# Designing a minibinder for an AMMECR1 domain-containing protein

The target is an AMMECR1 domain-containing protein from Candidatus Marsarchaeota group 2.

Target sequence: MGIELARYAKRKVASALGQRVDATPIIVEGRSVDGAFVTITIENNLRGCMGYVGVRQPLLKAVERAAMAAAFEDPRFPPLRSGELPLSVFEVTLLGPLRPLASRAPQELAASIQLGVHGLLVRRMGFSGLLLPQVAVEYGWGASEFLSQTCLKAGLPEDCWCQPDTEVYLFEGKWFSESG

Starting binder: MSEEYKKRIVELVKKHGLKVDPSADIEILNFFVEDGKVNVVLIEKDKNGKRIPKSLKFPSKLQ

Backbone model:
């Protein structure tokens, strides 16, 4: 199912680019998610990455929206061209609901995080930042470092997660690549 | 940071009313869609290495 979702994401982008696509249906009857990210790489380099959080949607809709955003709305890159598509690798990350942790003591907050399972979103004074769970695993971070790095991702001081007015959320995330 | 990437970021920021120094190094730290809005956080580095965080929110085209 996960590899099929990554291929589905790629098919939606291909269709938007005017390419003929395999219409084989994917069966995910009744399933919803609270967000999705799509990551596109070409020759192992980032080509686009966008996602949606905080709104429960049907699974295929969430994946399609994230795929279109990653391909065409990532401000770091021009819109994906049809000639780039055969060179690309798509990865889908599915997100569970945001769970607020903002009223917990710092040590309780850090103890709530399961590395490799939870992603983080921090928000303070109009700044917000998000890190997916695979990032902490890739860097070998513990929970406090993961929190600090998410603050930095938001443009905030690295210790701002210790402040009572900083909103901290966790969410479960699971990722799948079209290449395995 | 490539010059093409920098031009696109400056254009995006100007389109949505936020001023950046076009000679500064600019790094996008994070972006995602929440509540129909694209949330972007960037760091503007001046020539002395001072980091100035800026936040931008605008409607997603793919609502």
């Amino acid at each position: 199912m996960g590899i099929e979702l990554a291929r589905y994401a790629k098919r939606k982008v291909a269709s938007a680019l005017g390419q003929r696509v395999d219409a084989t249906p994917i069966i995910v009857e009744g399933r919803s998610v609270d967000g999705a990210f799509v990551t596109i790489t070409i020759e192992n380099n980032l080509r686009g990455c966008m996602g949606y959080v905080g709104v429960r949607q049907p699974l295929l809709k969430a994946v399609e929206r994230a795929a279109m955003a990653a391909a065409f709305e990532d401000p770091r890159f021009p819109p994906l061209r049809s000639g780039e598509l055969p060179l690309s690798v798509f990865e889908v990350t599915l997100l569970g609901p945001l769970r607020p942790l903002a009223s917990r003591a710092p040590q309780e907050l850090a103890a709530s995080i399961q590395l490799g399972v939870h992603g983080l979103l921090v928000r303070r004074m109009g700044f917000s930042g998000l890190l997916l769970p695979q990032v902490a695993v890739e860097y070998g971070w513990g929970a406090s470092e993961f929190l600090s790095q998410t603050c930095l991702k938001a443009g905030l001081p690295e210790d701002c997660w210790c402040q009572p007015d900083t909103e901290v959320y966790l969410f479960e995330g699971k990722w799948f690549s079209e290449s395995g | 940071m490539s010059e093409e990437y920098k031009k696109r970021i400056v254009e995006l920021v100007k389109k949505h009313g936020l001023k950046v120094d076009p000679s500064a190094d600019i790094e996008i730290l994070n972006f995602f869609v929440e509540d129909g809005k694209v949330n972007v956080v960037l760091i503007e580095k001046d020539k002395n290495g001072k980091r100035i965080p800026k936040s931008l929110k605008f409607p997603s085209k793919l609502q």

All structures and outcomes described here are computed predictions, and none comes from an experiment.

## The binder's first strand

What happens when the starting binder takes Phe32 to Gly and Leu62 to Arg?

Prediction: The mutant is disfavored by the calculation. Phe32, on the first strand, rests against the target's Phe37, Val53, Leu121 and Ser128 through Leu130, while the loop residue Leu62 meets the target's Met68, Ala69 and Glu73. Glycine removes the ring and arginine adds charge. Either could be responsible, and the mutant cannot be placed reliably on the target.

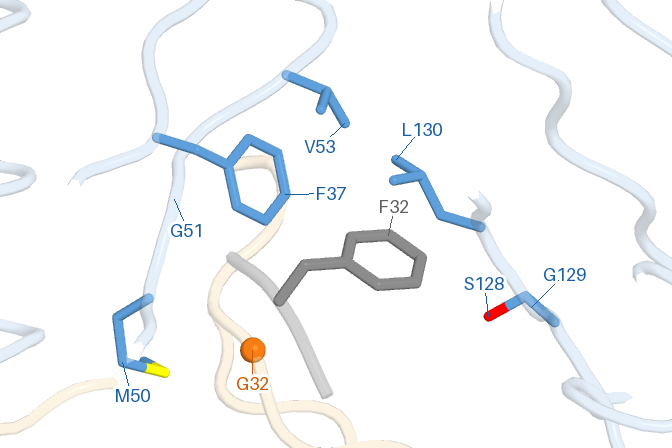
Phe32 to Gly, laid onto the earlier pose near target Phe37, Val53 and Leu130, with the old side chain gray, the new residue orange and target residues blue. Throughout, dashed lines are the polar contacts of just the one model drawn; a bond that most other predictions lack is treated as absent in the text.

Does Val33 to Ile, next along the strand, make a difference?

Prediction: Predicted binding is essentially unchanged, so the starting binder remains the current lead. Both residues form backbone hydrogen bonds with target Gly51 and Val53 and touch target Tyr52. Isoleucine also reaches target Met50, but the backbone pairing probably matters more.

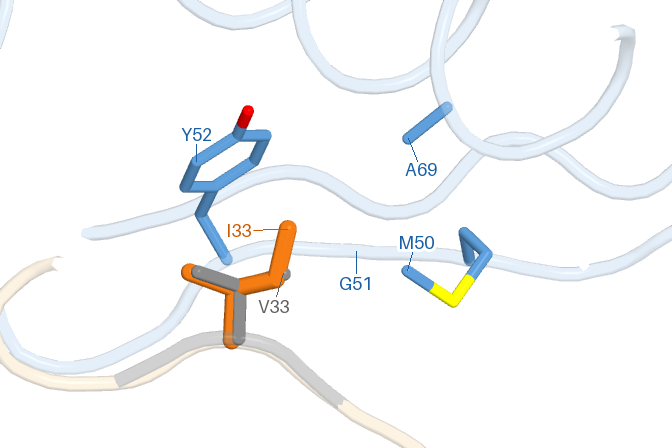
Val33 to Ile beside target Met50, Gly51 and Tyr52.

How does Phe31 to Ile fare on the same strand?

Prediction: The modelled interface improves, and this mutant becomes the current lead. Phenylalanine touches target Met50, Asp74, Pro75 and Arg76, whereas isoleucine keeps only Met50 and Pro75. Binder Val41 and Pro53 also lose contact with target Phe127. A compact, branched side chain may fit the nonpolar methionine and proline better, despite touching less.

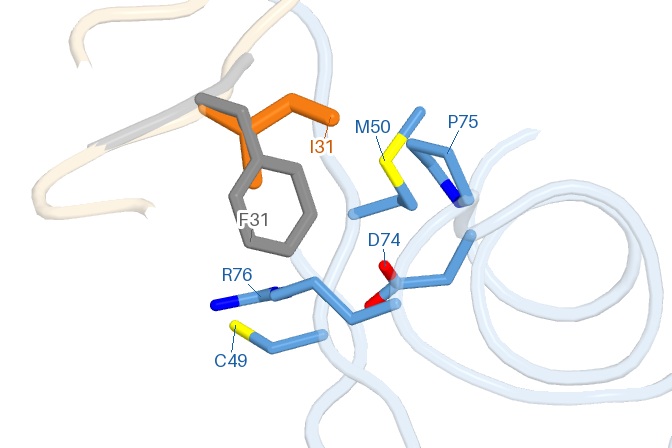
Phe31 to Ile among target Met50, Asp74, Pro75 and Arg76.

## Around the target's Gly126 to Leu130 segment

What follows from Lys57 to Thr on the binder's third strand?

Prediction: Predicted binding is reduced, and lysine stays. Lys57 donates a hydrogen bond to the backbone of target Gly126, which threonine is probably too short to reach. Binder Val41 and Pro53 regain target Phe127 without making up the difference.

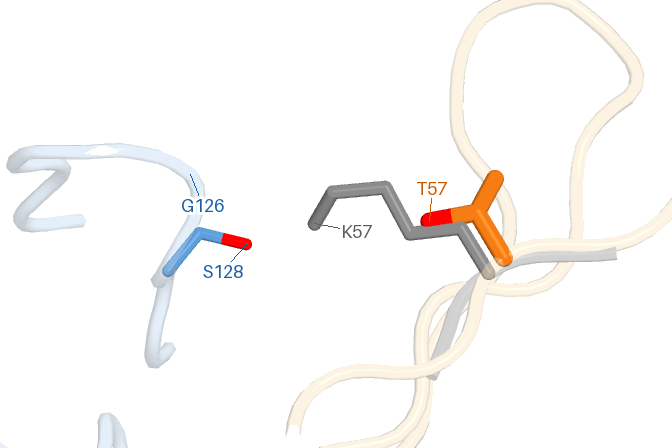
Lys57 to Thr near target Gly126 and Ser128.

And Val41 to Tyr, on the second strand?

Prediction: The calculation has no clear preference, so valine stays. The position trades contact with target Ala154 for Phe127 and Ser128. Meanwhile, binder Asn30 and Phe32 lose touch with target Gly129, and binder Ser55 loses its hydrogen bond to target Gly126. The larger ring's gains and losses may cancel.

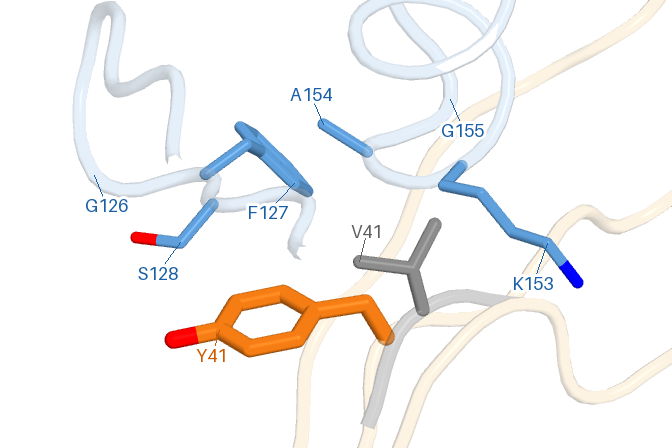
Val41 to Tyr beside target Phe127, Ser128 and Ala154.

What if Phe32 to Leu is combined with Val41 to Ile?

Prediction: This mutant is a far poorer predicted binder. In the current lead, Phe32 occupies the hydrophobic patch around target Phe37 and Leu130, and Val41 touches target Ala154. Both replacements are also hydrophobic, yet no dependable binding arrangement emerges. This pair alone cannot show which matters.

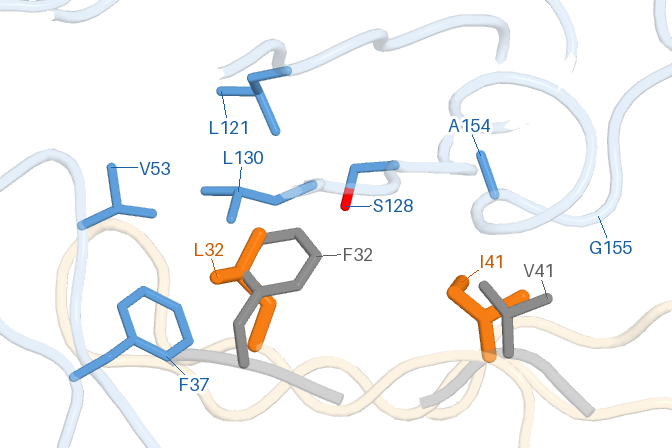
Phe32 to Leu and Val41 to Ile, with target Phe37, Leu121, Leu130 and Ala154.

What does Phe32 to Leu do alone?

Prediction: It is strongly disfavored by the calculation, and Phe32 stays. This substitution is enough to leave the binder's placement uncertain. Leucine probably cannot reproduce the broad, flat surface that the ring offers to target Phe37, Val53, Leu121 and Leu130.

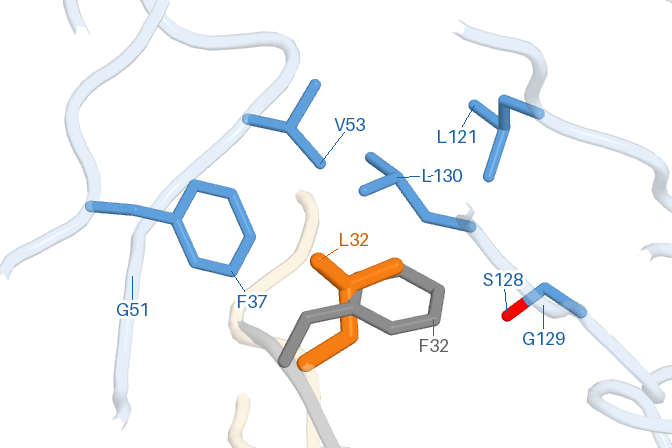
Phe32 to Leu among target Phe37, Val53, Leu121 and Leu130.

How about Phe32 to Met, together with Arg8 to Tyr in the binder's helix?

Prediction: Predicted binding is greatly reduced, and neither is kept. In the current lead, Arg8 hydrogen bonds to the backbone of target Phe77 and lies against Phe77 and Pro78. The mutant's contacts are too uncertain to read. Flexible methionine may be a poor substitute for the Phe32 ring, although losing the arginine could contribute.

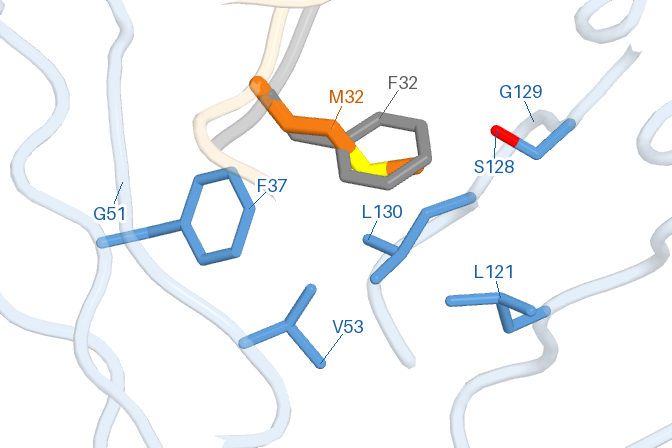
Phe32 to Met facing target Phe37, Val53, Leu121 and Leu130.

## The target's Pro75 loop and the binder's sheet

Where do Ile31 to Ala and the loop substitution Lys61 to Asn take the design?

Prediction: The modelled interface deteriorates, so the current lead stands. Alanine still touches target Met50 and Pro75, and Asn61 grazes target Glu73 where lysine has no lasting partner. Binder Ile28 gains target Pro75, and binder Val41 and Pro53 gain target Phe127. Alanine may bury too little surface, but its effect is not isolated.

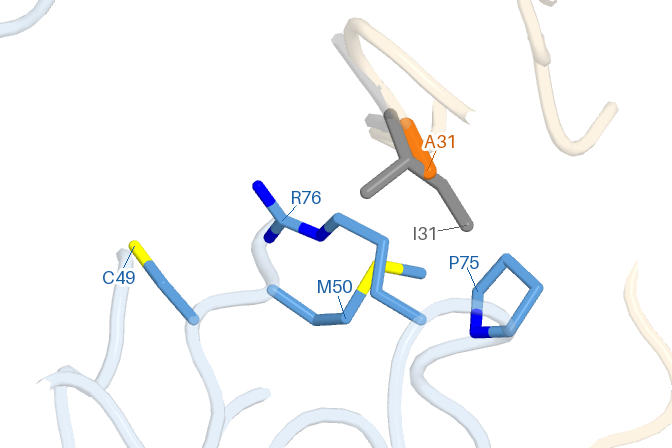
Ile31 to Ala beside target Met50 and Pro75.

What comes of Ile9 to Asp, in the helix, with Lys61 to His?

Prediction: The pair gives a poorer predicted binder and is dropped. Ile9 leans on target Arg76, while aspartate holds no contact despite its complementary charge. Neither residue at position 61 engages the target. New hydrogen bonds join binder Asn39 to target Ser128 and binder Leu62 to target Arg65, while binder Asn30 leaves target Gly129. Lost nonpolar packing at position 9 is a plausible cause.

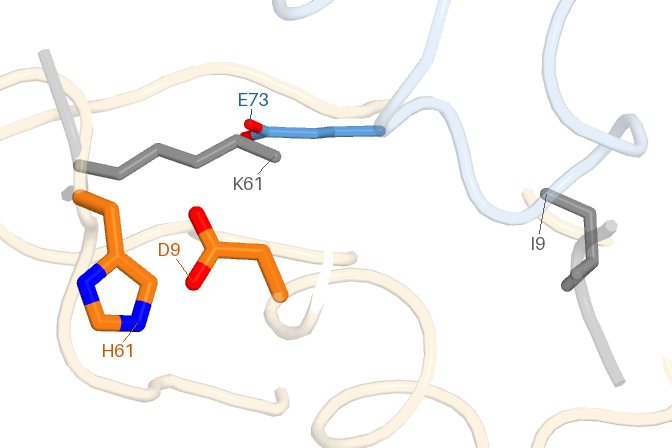
Ile9 to Asp and Lys61 to His, with target Glu73 drawn and the old binder laid onto the new pose.

What is the effect of Ile28 to Val on the first strand, with Ile52 to Thr on the third?

Prediction: The mutant is favored by the calculation and becomes the current lead. Position 28 touches target Arg76 before and after, and position 52 has no persistent target partner in either form. Binder Ser55 loses its hydrogen bond to target Gly126. These contacts do not explain the gain.

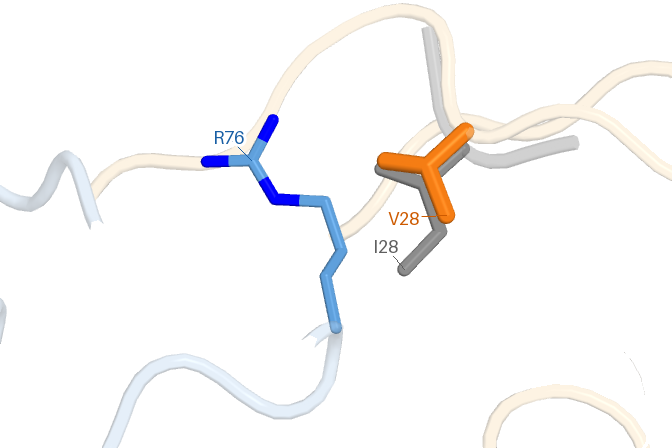
Ile28 to Val next to target Arg76.

How does the binder respond to Ala24 to Ser, in a loop, plus Val41 to Thr?

Prediction: Predicted binding is improved, and both are carried forward. Threonine, shaped much like valine, keeps the contact with target Ala154 and adds a hydrogen bond to the backbone of target Ser128. The bond from binder Ser55 to target Gly126 also returns. Position 24 stays off the interface, so threonine's hydroxyl is a tempting explanation, though the substitutions are not tested separately.

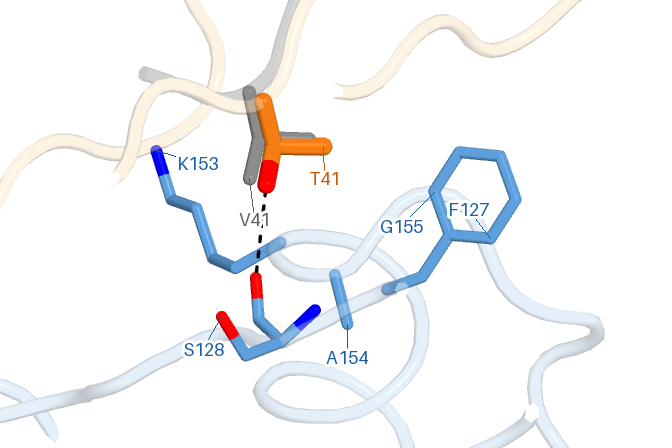
Val41 to Thr near target Phe127, Ser128 and Ala154.

What about Phe32 to Val with Lys57 to Tyr?

Prediction: The calculation heavily disfavors this mutant, and it is set aside. No trustworthy complex is obtained. Lys57 only brushes target Gly126 in the current lead, so suspicion falls mainly on valine being too small for the patch around target Phe37, although tyrosine may add to the loss.

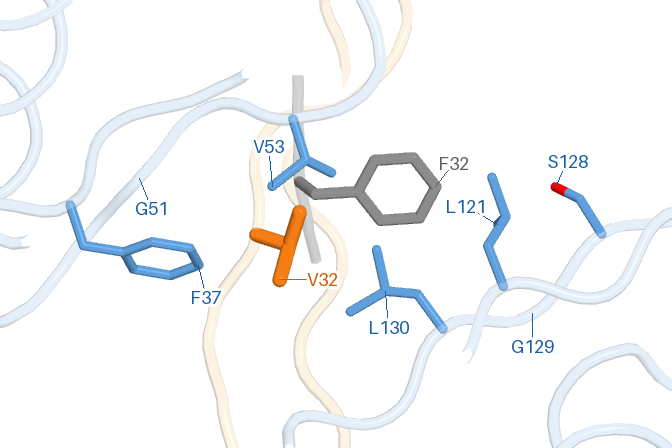
Phe32 to Val among target Phe37, Val53, Leu121 and Leu130.

What if Ile31 to Phe and Thr41 to Val restore the starting residues at those positions?

Prediction: The modelled interface deteriorates sharply, so Ile31 and Thr41 stay. Phenylalanine touches target Met50 and Pro75 just as isoleucine does. Valine keeps target Ala154 and gains Phe127, but cannot form the side-chain hydrogen bond to Ser128. Binder Ile9 shifts from target Arg76 to Pro75, and binder Asn30 loses its packing against target Leu130. The result agrees with the earlier gains without dividing the credit.

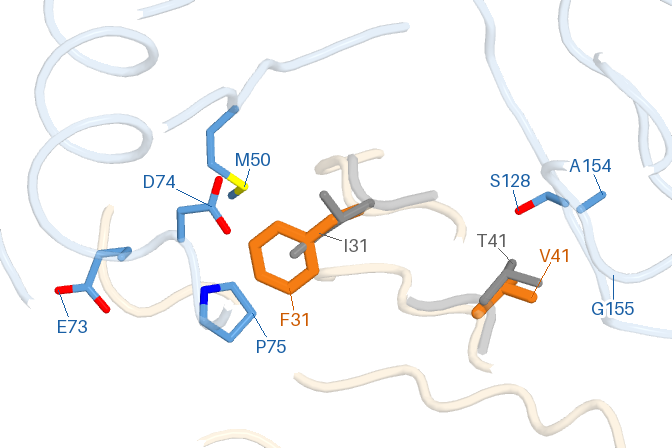
Ile31 to Phe and Thr41 to Val, with target Met50, Pro75, Ser128 and Ala154.

## The rim of the interface

Does Val38 to Ser, on the second strand, change anything?

Prediction: This mutant is a better predicted binder and takes over as the current lead. Valine only skims target Met50, and serine has no stable target contact. Binder Leu62, however, leaves target Glu73 and gains Gly51, Tyr52 and Arg65, while binder Asn30 loses packing against target Leu130. The benefit may be indirect, with the smaller residue letting the binder's tail settle differently.

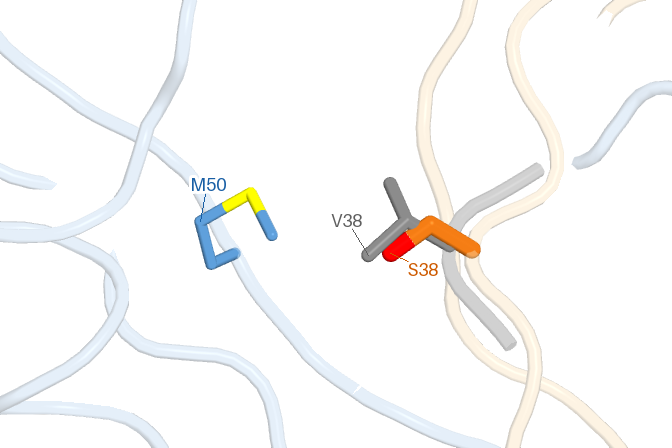
Val38 to Ser near target Met50.

What does the charge reversal Lys19 to Glu do?

Prediction: Predicted binding is about the same, and lysine is retained. Neither side chain engages the target from this loop, which probably explains the indifference.

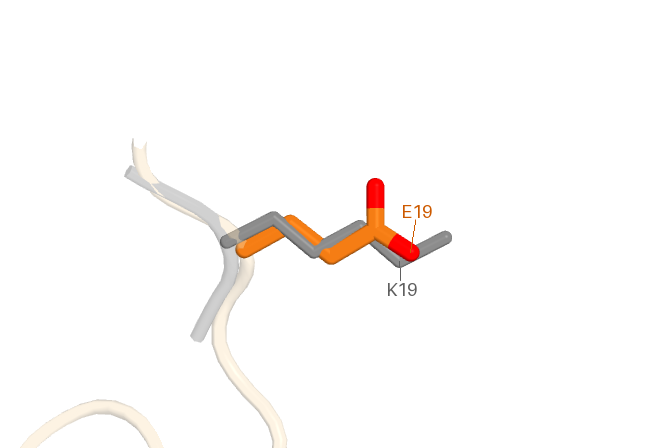
Lys19 to Glu, with no target residue close enough to draw.

How do Tyr5 to Asp, in the helix, and Asn39 to Asp, on the second strand, fare together?

Prediction: They make a much poorer predicted binder and are not kept. In the current lead, Tyr5 lies against target Arg76 and Asn39 lightly touches target Ser128. The mutant has no convincing placement. Losing an aromatic surface beside the arginine could be costly, as could the added negative charges.

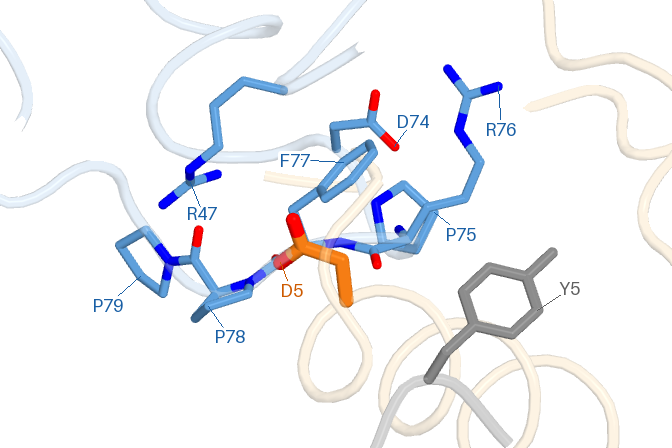
Tyr5 to Asp, laid onto the earlier pose near target Asp74, Pro75 and Arg76.

## The whole interface

The best design carries Ala24 to Ser, Ile28 to Val, Phe31 to Ile, Val38 to Ser, Val41 to Thr and Ile52 to Thr. It is a far better predicted binder than the start, and its interface is modelled with confidence.

Final binder: MSEEYKKRIVELVKKHGLKVDPSSDIEVLNIFVEDGKSNVTLIEKDKNGKRTPKSLKFPSKLQ

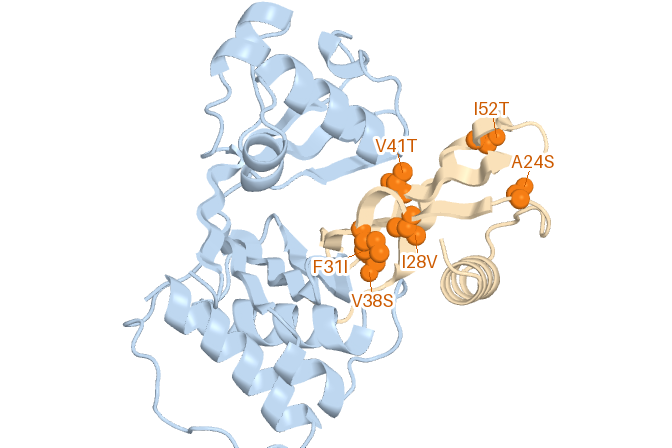
The final complex, with the target pale blue, the binder pale orange and side chains that differ from the start as orange spheres.

The predictions favor a binder strand that pairs with target Gly51 and Val53 through the backbone of position 33, where valine and isoleucine both serve. Beside it, they favor Phe32 in the hydrophobic patch of target Phe37, Leu121 and Leu130, and a medium, branched Ile31 against target Met50 and Pro75. The same strand supplies a salt bridge from Glu34 to target Arg123, though no mutant tests it.

Around that strand, the favored design hydrogen bonds to the target's backbone through Thr41, Ser55 and Lys57, and has a small serine at position 38. Its Tyr5, Arg8 and Ile9 cover the target's Pro75 to Pro78 loop. The predictions argue against shortening Lys57 to threonine and, from paired substitutions only, against alanine at 31 or aspartate at 5, 9 or 39. Above all, they favor keeping Phe32, since every mutant lacking that ring is a poorer predicted binder.